# Side-chain replacements in a nanobody modeled against a RelE/ParE family toxin

The site on this type II toxin-antitoxin system RelE/ParE family toxin, from Pseudomonadota, poses a mixed chemical problem. Nonpolar side chains from a strand and neighboring helices lie among acidic ones, so a binder must cover a greasy surface while accommodating negative charge. All structures and binding effects here are computed, and none has been tested experimentally.

Target sequence: MFRLFVHADAEADLERLWDDKPEAAARIAALLEELEGNQDLLDRLTQHEFGSQSSADFHVSKWQALWKKGKDLWRLKVWALERRNLRYRVVYAFIPGKAHYYVLGIAPRTFDYDPSHELSQRILRAYQTL

Starting nanobody: QVQLVESGGGLVQAGGSLRLSCAASGYTFSSLIMGWYRQAPGKERELVAGITPTFGFKYYADSVKGRFTISRDNAKNTVYLQMNSLKPEDTAVYYCAARDLPGDEFDYWGQGTQVTVSS

A model of the two together, with the target as the first chain:
């Protein structure tokens, strides 16, 4: 049975997003609530390129740079927000032995996913505590 | 059907505090996003604060941030708005509202409770 958890760092990101783009924060918050209650949707969170078609609610992809280093890190974008140019990513980890997902951050549109970036390092530190 | 009943409004001097309560019935409260709206005379209704059911994500309007605190007690099917450092511009009718998770909008509304802040 899959479980979804939200790390305190991601909660803080969402609070900051609420100050800047409240409609994006509200939609992401609602999606996270929906995901926790839906085993089929949680199962999709490790399916690379799930939701690539325009009719899907969200799109899942690997964080390639860290995936190559053996980190089971993923990102999710919300199509309704993308269509309004509100380009944010929910960054999360999967821990297979526990069947747990952990949301570790909400990346802004300007984040380049460079592993050396401070946000990447923050996410890696959180990941190592799982 | 969800029924929402607000309480705790009243008259208070500037700098004072009030705690609003919203009791919900007739639905599974634990699946609702809860919010507080307010409407001052001659103004549009505005979102004040909201809280999500599972993770307890909270959001606040800029005008109340740092002064108001939303909380929920799922065992009592109740959401609260603690209002501190009240200002005359906080004078309004305060409405409890609820949104079903699958839904897109706040579809359930209480009757409102008057908050009046005297200078």
């Amino acid at each position: 049975m899959f479980r979804l958890f939200v790390h305190a760092d991601a909660e803080a990101d969402l609070e900051r997003l609420w100050d800047d783009k409240p409609e994006a924060a509200a939609r992401i918050a609602a999606l996270l609530e929906e995901l926790e209650g839906n085993q089929d949707l949680l199962d999709r969170l490790t399916q690379h390129e799930f939701g690539s078609q325009s009719s899907a609610d969200f799109h899942v992809s690997k964080w390639q740079a860290l995936w190559k280093k053996g980190k089971d890190l993923w990102r999710l974008k919300v199509w309704a927000l993308e269509r309004r140019n509100l380009r944010y990513r929910v960054v999360y980890a999967f821990i297979p032995g526990k069947a747990h997902y952990y949301v570790l951050g909400i990346a802004p549109r300007t984040f380049d996913y460079d592993p050396s970036h401070e946000l990447s390092q923050r996410i890696l530190r959180a990941y190592q505590t799982l | 059907q969800v029924q929402l009943v607000e309480s705790g409004g009243g008259l208070v001097q500037a700098g004072g505090s009030l705690r609003l309560s919203c009791a919900a019935s007739g639905y599974t409260f634990s699946s609702l996003i809860m919010g507080w709206y307010r409407q001052a005379p001659g103004k549009e209704r505005e979102l004040v604060a909201g809280i999500t059911p599972t993770f307890g994500f909270k959001y606040y309007a800029d005008s109340v941030k740092g002064r108001f605190t939303i909380s929920r007690d799922n065992a009592k099917n109740t959401v609260y708005l603690q209002m501190n450092s009240l200002k005359p511009e906080d004078t309004a009718v305060y409405y409890c509202a609820a949104r079903d998770l699958p839904g897109d909008e706040f579809d359930y509304w209480g009757q409102g409770t008057q908050v009046t802040v005297s200078s």

Numbering runs sequentially along each chain rather than by an antibody scheme, and every replacement is in the binder. The starting design binds mainly through CDR2, with smaller contributions from CDR3 and the framework.

## 1. F55Y and F57N

Versus the starting design, the F55Y/F57N mutant is predicted to bind far worse. In CDR2, F55 originally lies against target L4, V6, L32, E33 and E36, while F57 covers target V6, E11, L14, A29 and L32. The mutant cannot be placed reliably, so its contacts are unknown. Adding a hydroxyl to one ring and exchanging the other for an amide probably suits this largely nonpolar patch poorly.

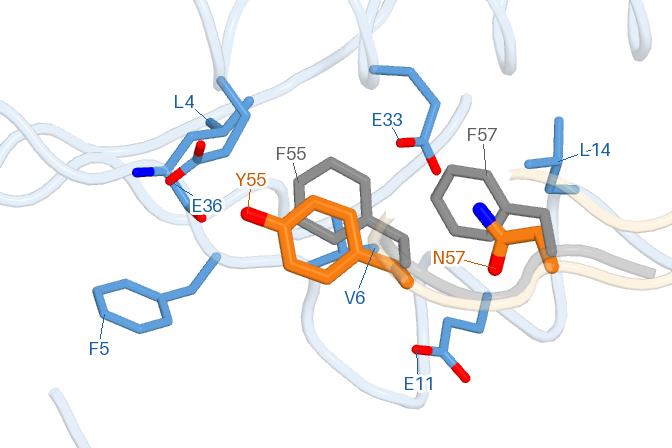
F55Y and F57N laid onto the earlier pose near target L4, V6 and L14, with old side chains gray, new ones orange and target residues blue. In every panel, a dashed line is a polar contact in that particular model; the text follows the consensus of the predictions, so the two can differ.

## 2. F57H and Y59I

All told, the F57H/Y59I mutant is expected to bind much more weakly. No dependable pose emerges. Histidine keeps a ring at position 57, but a smaller, more polar one, while isoleucine removes the aromatic CDR2 side chain that rested on target W18. Either could contribute.

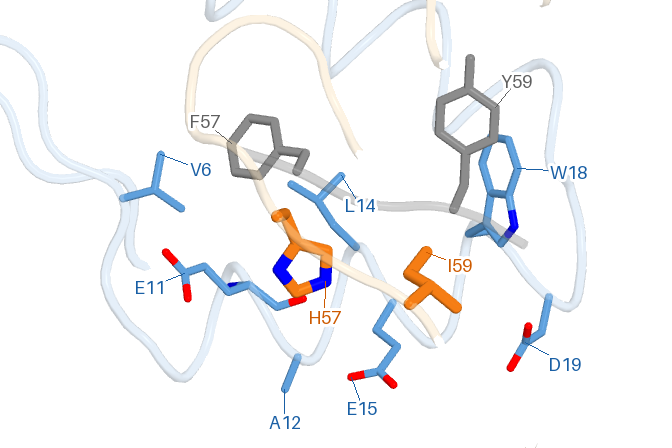
F57H and Y59I near target V6, L14 and W18.

## 3. F57N and Y59K

Put simply, F57N with Y59K makes the modeled binder hold the target far less tightly. Its position on the target is uncertain. Asparagine presumably cannot replace the phenyl ring against target V6, L14 and L32, although the lysine introduced opposite target W18 prevents a clean attribution.

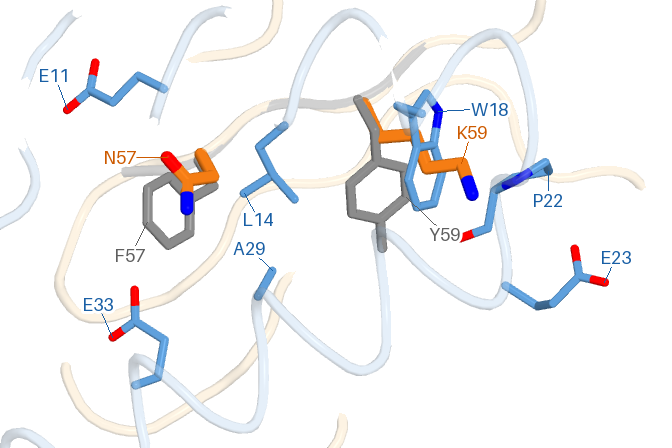
F57N and Y59K laid onto the earlier pose near target L14, W18 and A29.

## 4. F55L and R99H

F55L with R99H gives what is predicted to be a much poorer binder. The model finds no settled arrangement. R99, in CDR3, only grazed target A30, so the loss of the broad F55 ring is the likelier cause. Leucine is hydrophobic but may lack the necessary reach and shape.

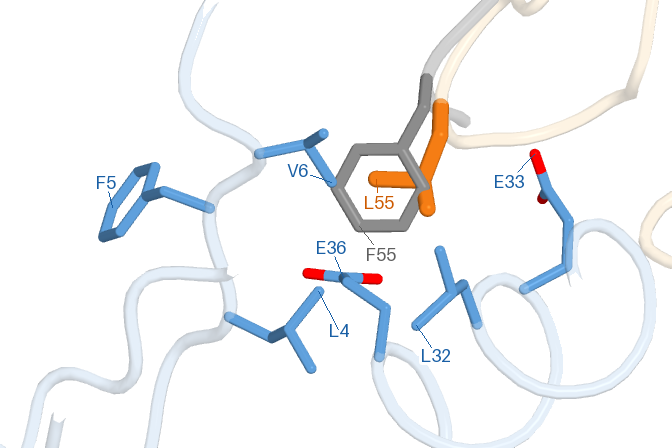
F55L near target L4, V6 and L32.

## 5. F55Y and F57K

Versus the best design so far, still the starting one, F55Y/F57K is predicted to bind far worse. Its contacts cannot be assigned with confidence. Although target E11 is nearby, lysine at 57 would bring charge into mostly nonpolar surroundings, alongside the extra hydroxyl at 55.

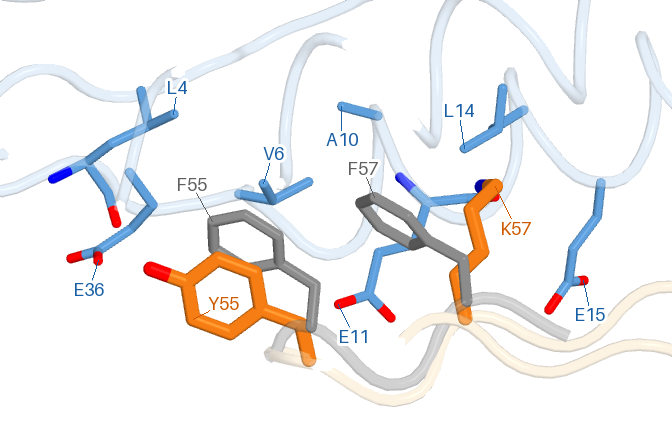
F55Y and F57K laid onto the earlier pose near target V6, E11 and L14.

## 6. T54L and Y59V

All told, the T54L/Y59V mutant has about the same predicted binding. At CDR2 position 54, leucine loses threonine's side-chain hydrogen bond to target E33, but keeps the backbone bond and leans against target E33 and E36. Valine still touches target W18, and framework D62 no longer sits close to the like-charged target D19. Gains and losses may cancel, and the starting design is retained.

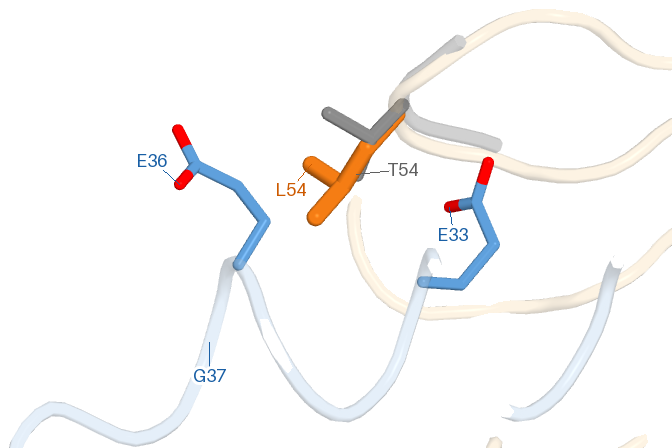
T54L near target E33, E36 and G37.

## 7. T54F and P102R

Put simply, T54F with P102R makes the binder grip more tightly in the model. F54 gives up the threonine hydroxyl but preserves the backbone hydrogen bond to target E33 and rests against target E36. In CDR3, P102 had no persistent contact, whereas R102 forms a salt bridge with target E34. Added surface contact and charge pairing are both plausible benefits. Both replacements are carried forward.

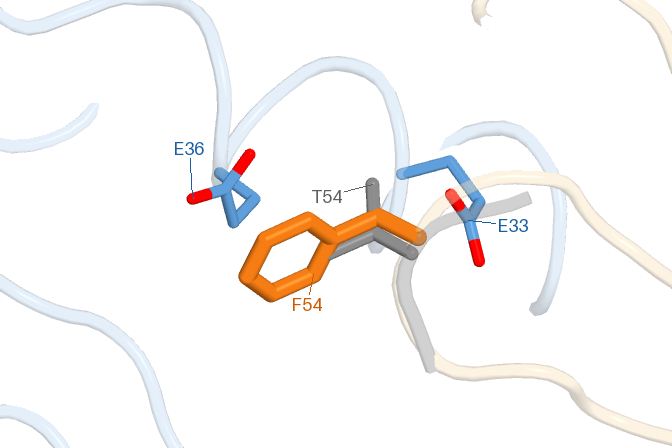
T54F near target E33 and E36.

## 8. F54N and F55D

The F54N/F55D mutant is expected to be a far weaker binder than the new best design. It has no trustworthy pose. The rings that met target E36 and the nonpolar patch are both gone, and aspartate at 55 would bring negative charge close to target E33 and E36.

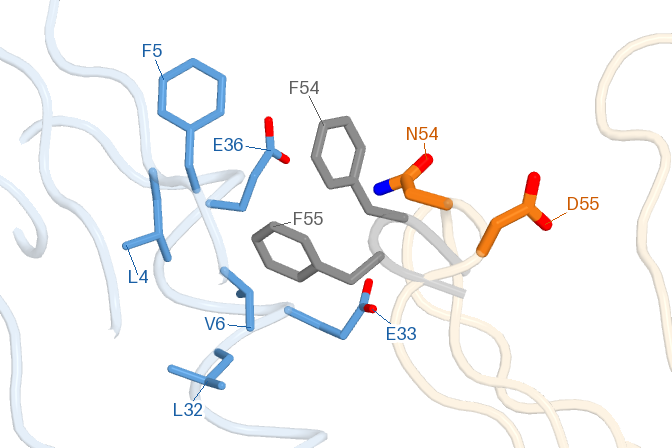
F54N and F55D laid onto the earlier pose near target L32, E33 and E36.

## 9. P53L and F55L

Versus the best design so far, P53L/F55L is predicted to bind far worse. In CDR2, P53 rested against target E33, whereas L53 makes a backbone hydrogen bond to it. L55 retains contact with target L32, E33 and E36 but loses L4 and V6. The binder shifts: its I33 meets target A26, its L47 meets target W18, and F57 leaves target A29. This suggests that phenylalanine's reach to the strand matters, although removing proline may also alter the loop.

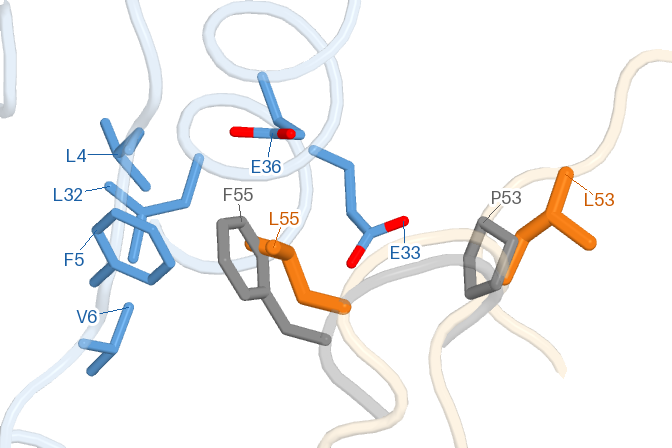
P53L and F55L near target L4, V6 and E33.

## 10. T52S and R99P

All told, the T52S/R99P mutant binds much more weakly by prediction. In CDR2, serine preserves threonine's hydrogen bond and contact with target E33. Proline loses the light contacts of R99 with target A26 and A30. Meanwhile, binder L101 moves from target E33 to A26, binder I33 meets target A29, and R102 approaches the like-charged target R27. Proline may be distorting CDR3, though its effect is not isolated.

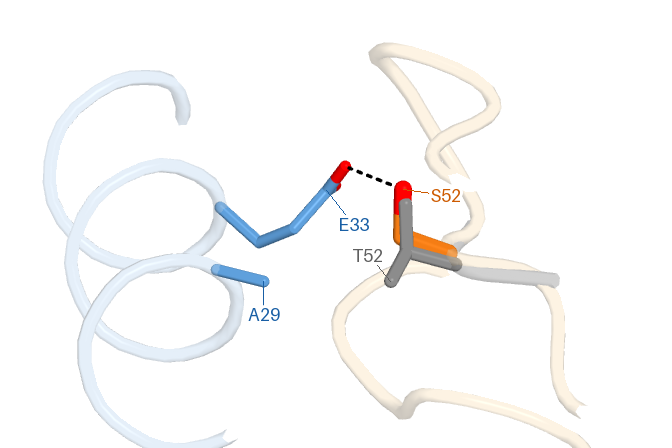
T52S near target A29 and E33.

## 11. G103S and F106Y

Put simply, G103S with F106Y gives tighter predicted binding. Neither CDR3 position touches the target consistently before or after, so the contacts do not explain the gain. An effect on loop conformation is possible. Both replacements join the best design so far.

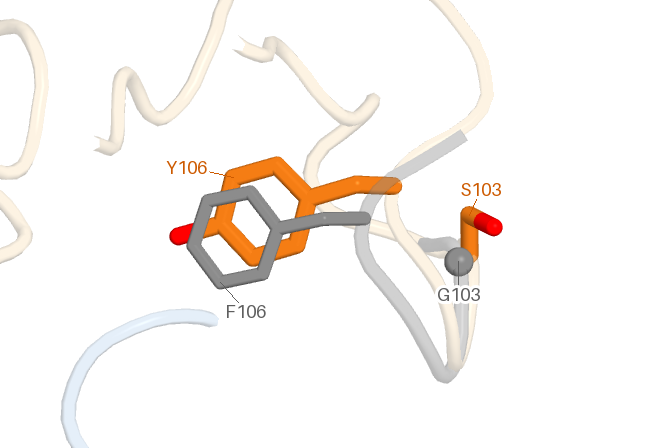
G103S and F106Y, with no target residue close enough to be drawn.

## 12. F54D and G56M

F54D with G56M yields what is computed to be a much poorer binder. D54 keeps the backbone hydrogen bond to target E33, but replaces the ring contact on target E36 with a carboxylate near both glutamates. CDR2 position 56 only brushes target E33 as either glycine or methionine, making charge repulsion the more evident explanation.

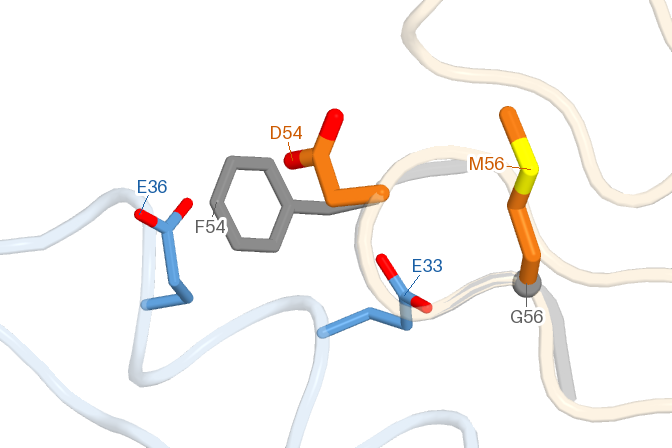
F54D and G56M near target E33 and E36.

## 13. F54I and F55P

Versus the best design so far, F54I/F55P is predicted to bind far worse. No reliable placement is found. Besides the loss of both rings, proline removes the backbone NH at 55, which probably supplies that residue's hydrogen bond to target E33.

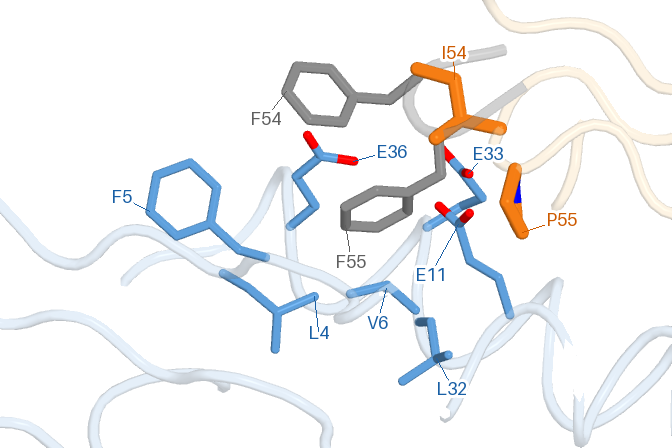
F54I and F55P near target V6, L32 and E33.

## 14. G56E and Y59R

All told, the G56E/Y59R mutant is expected to bind about as well as the best design so far. E56, like glycine, only skims target E33. R59 keeps the contact with target W18, and R102 gains a salt bridge with target D57, without a net benefit. Positions 56 and 59 appear tolerant, but neither replacement is kept.

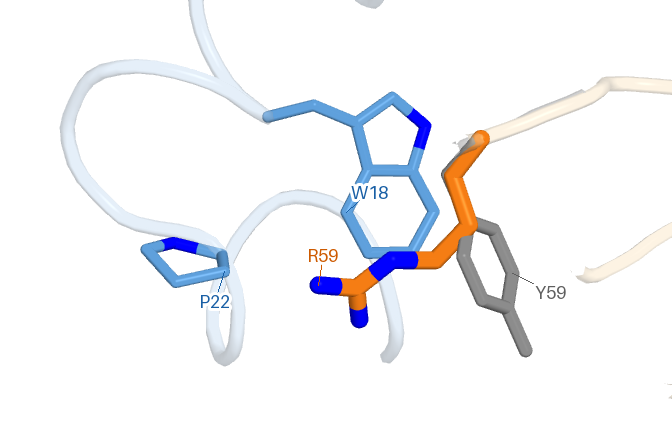
Y59R near target W18 and P22.

## 15. F55K and R102K

Put simply, F55K with R102K greatly loosens the predicted hold on the target. The pose is unresolved. Lysine at 102 keeps the positive charge that paired with target E34, so the larger disturbance is probably at 55, where a charged chain replaces the ring against target L4, V6 and L32.

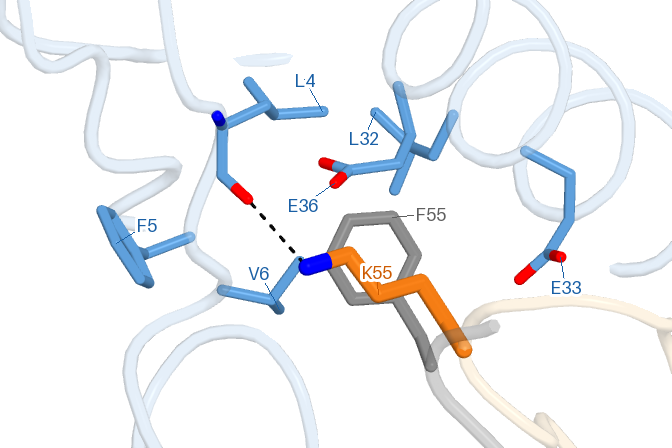
F55K near target L4, V6 and L32.

## The best design and what the target favors

The best design overall carries T54F, P102R, G103S and F106Y. It is predicted to bind far better than the starting nanobody, with moderate confidence in the modeled interface.

Final sequence: QVQLVESGGGLVQAGGSLRLSCAASGYTFSSLIMGWYRQAPGKERELVAGITPFFGFKYYADSVKGRFTISRDNAKNTVYLQMNSLKPEDTAVYYCAARDLRSDEYDYWGQGTQVTVSS

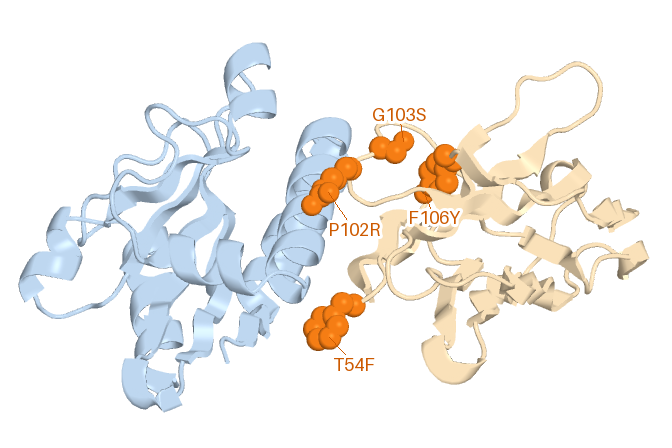
The final complex, with the target pale blue, the binder pale orange and side chains that differ from the start as orange spheres.

The predictions favor phenylalanine at binder positions 55 and 57, covering target L4, V6, L14, A29 and L32. Every mutant altering either is predicted to bind far worse, although each carries a second replacement. Around this core, they favor hydrogen bonds to target E33 from T52 and the backbone of 54 and 55, with P53 and L101 resting alongside.

At the acidic edge, the favored pairing is an aromatic ring at 54 against target E36 and arginine at 102 against target E34. Framework K65 retains its salt bridge with target D19. Position 59 can meet target W18 with tyrosine, valine or arginine, while S103 and Y106 are favored together without direct contact.

The models argue against smaller, polar or charged residues at 55 and 57, and, more tentatively, against an acid at 54 or proline at 99. Positive charge appears to belong beside the exposed glutamates, leaving the nonpolar patch to the rings.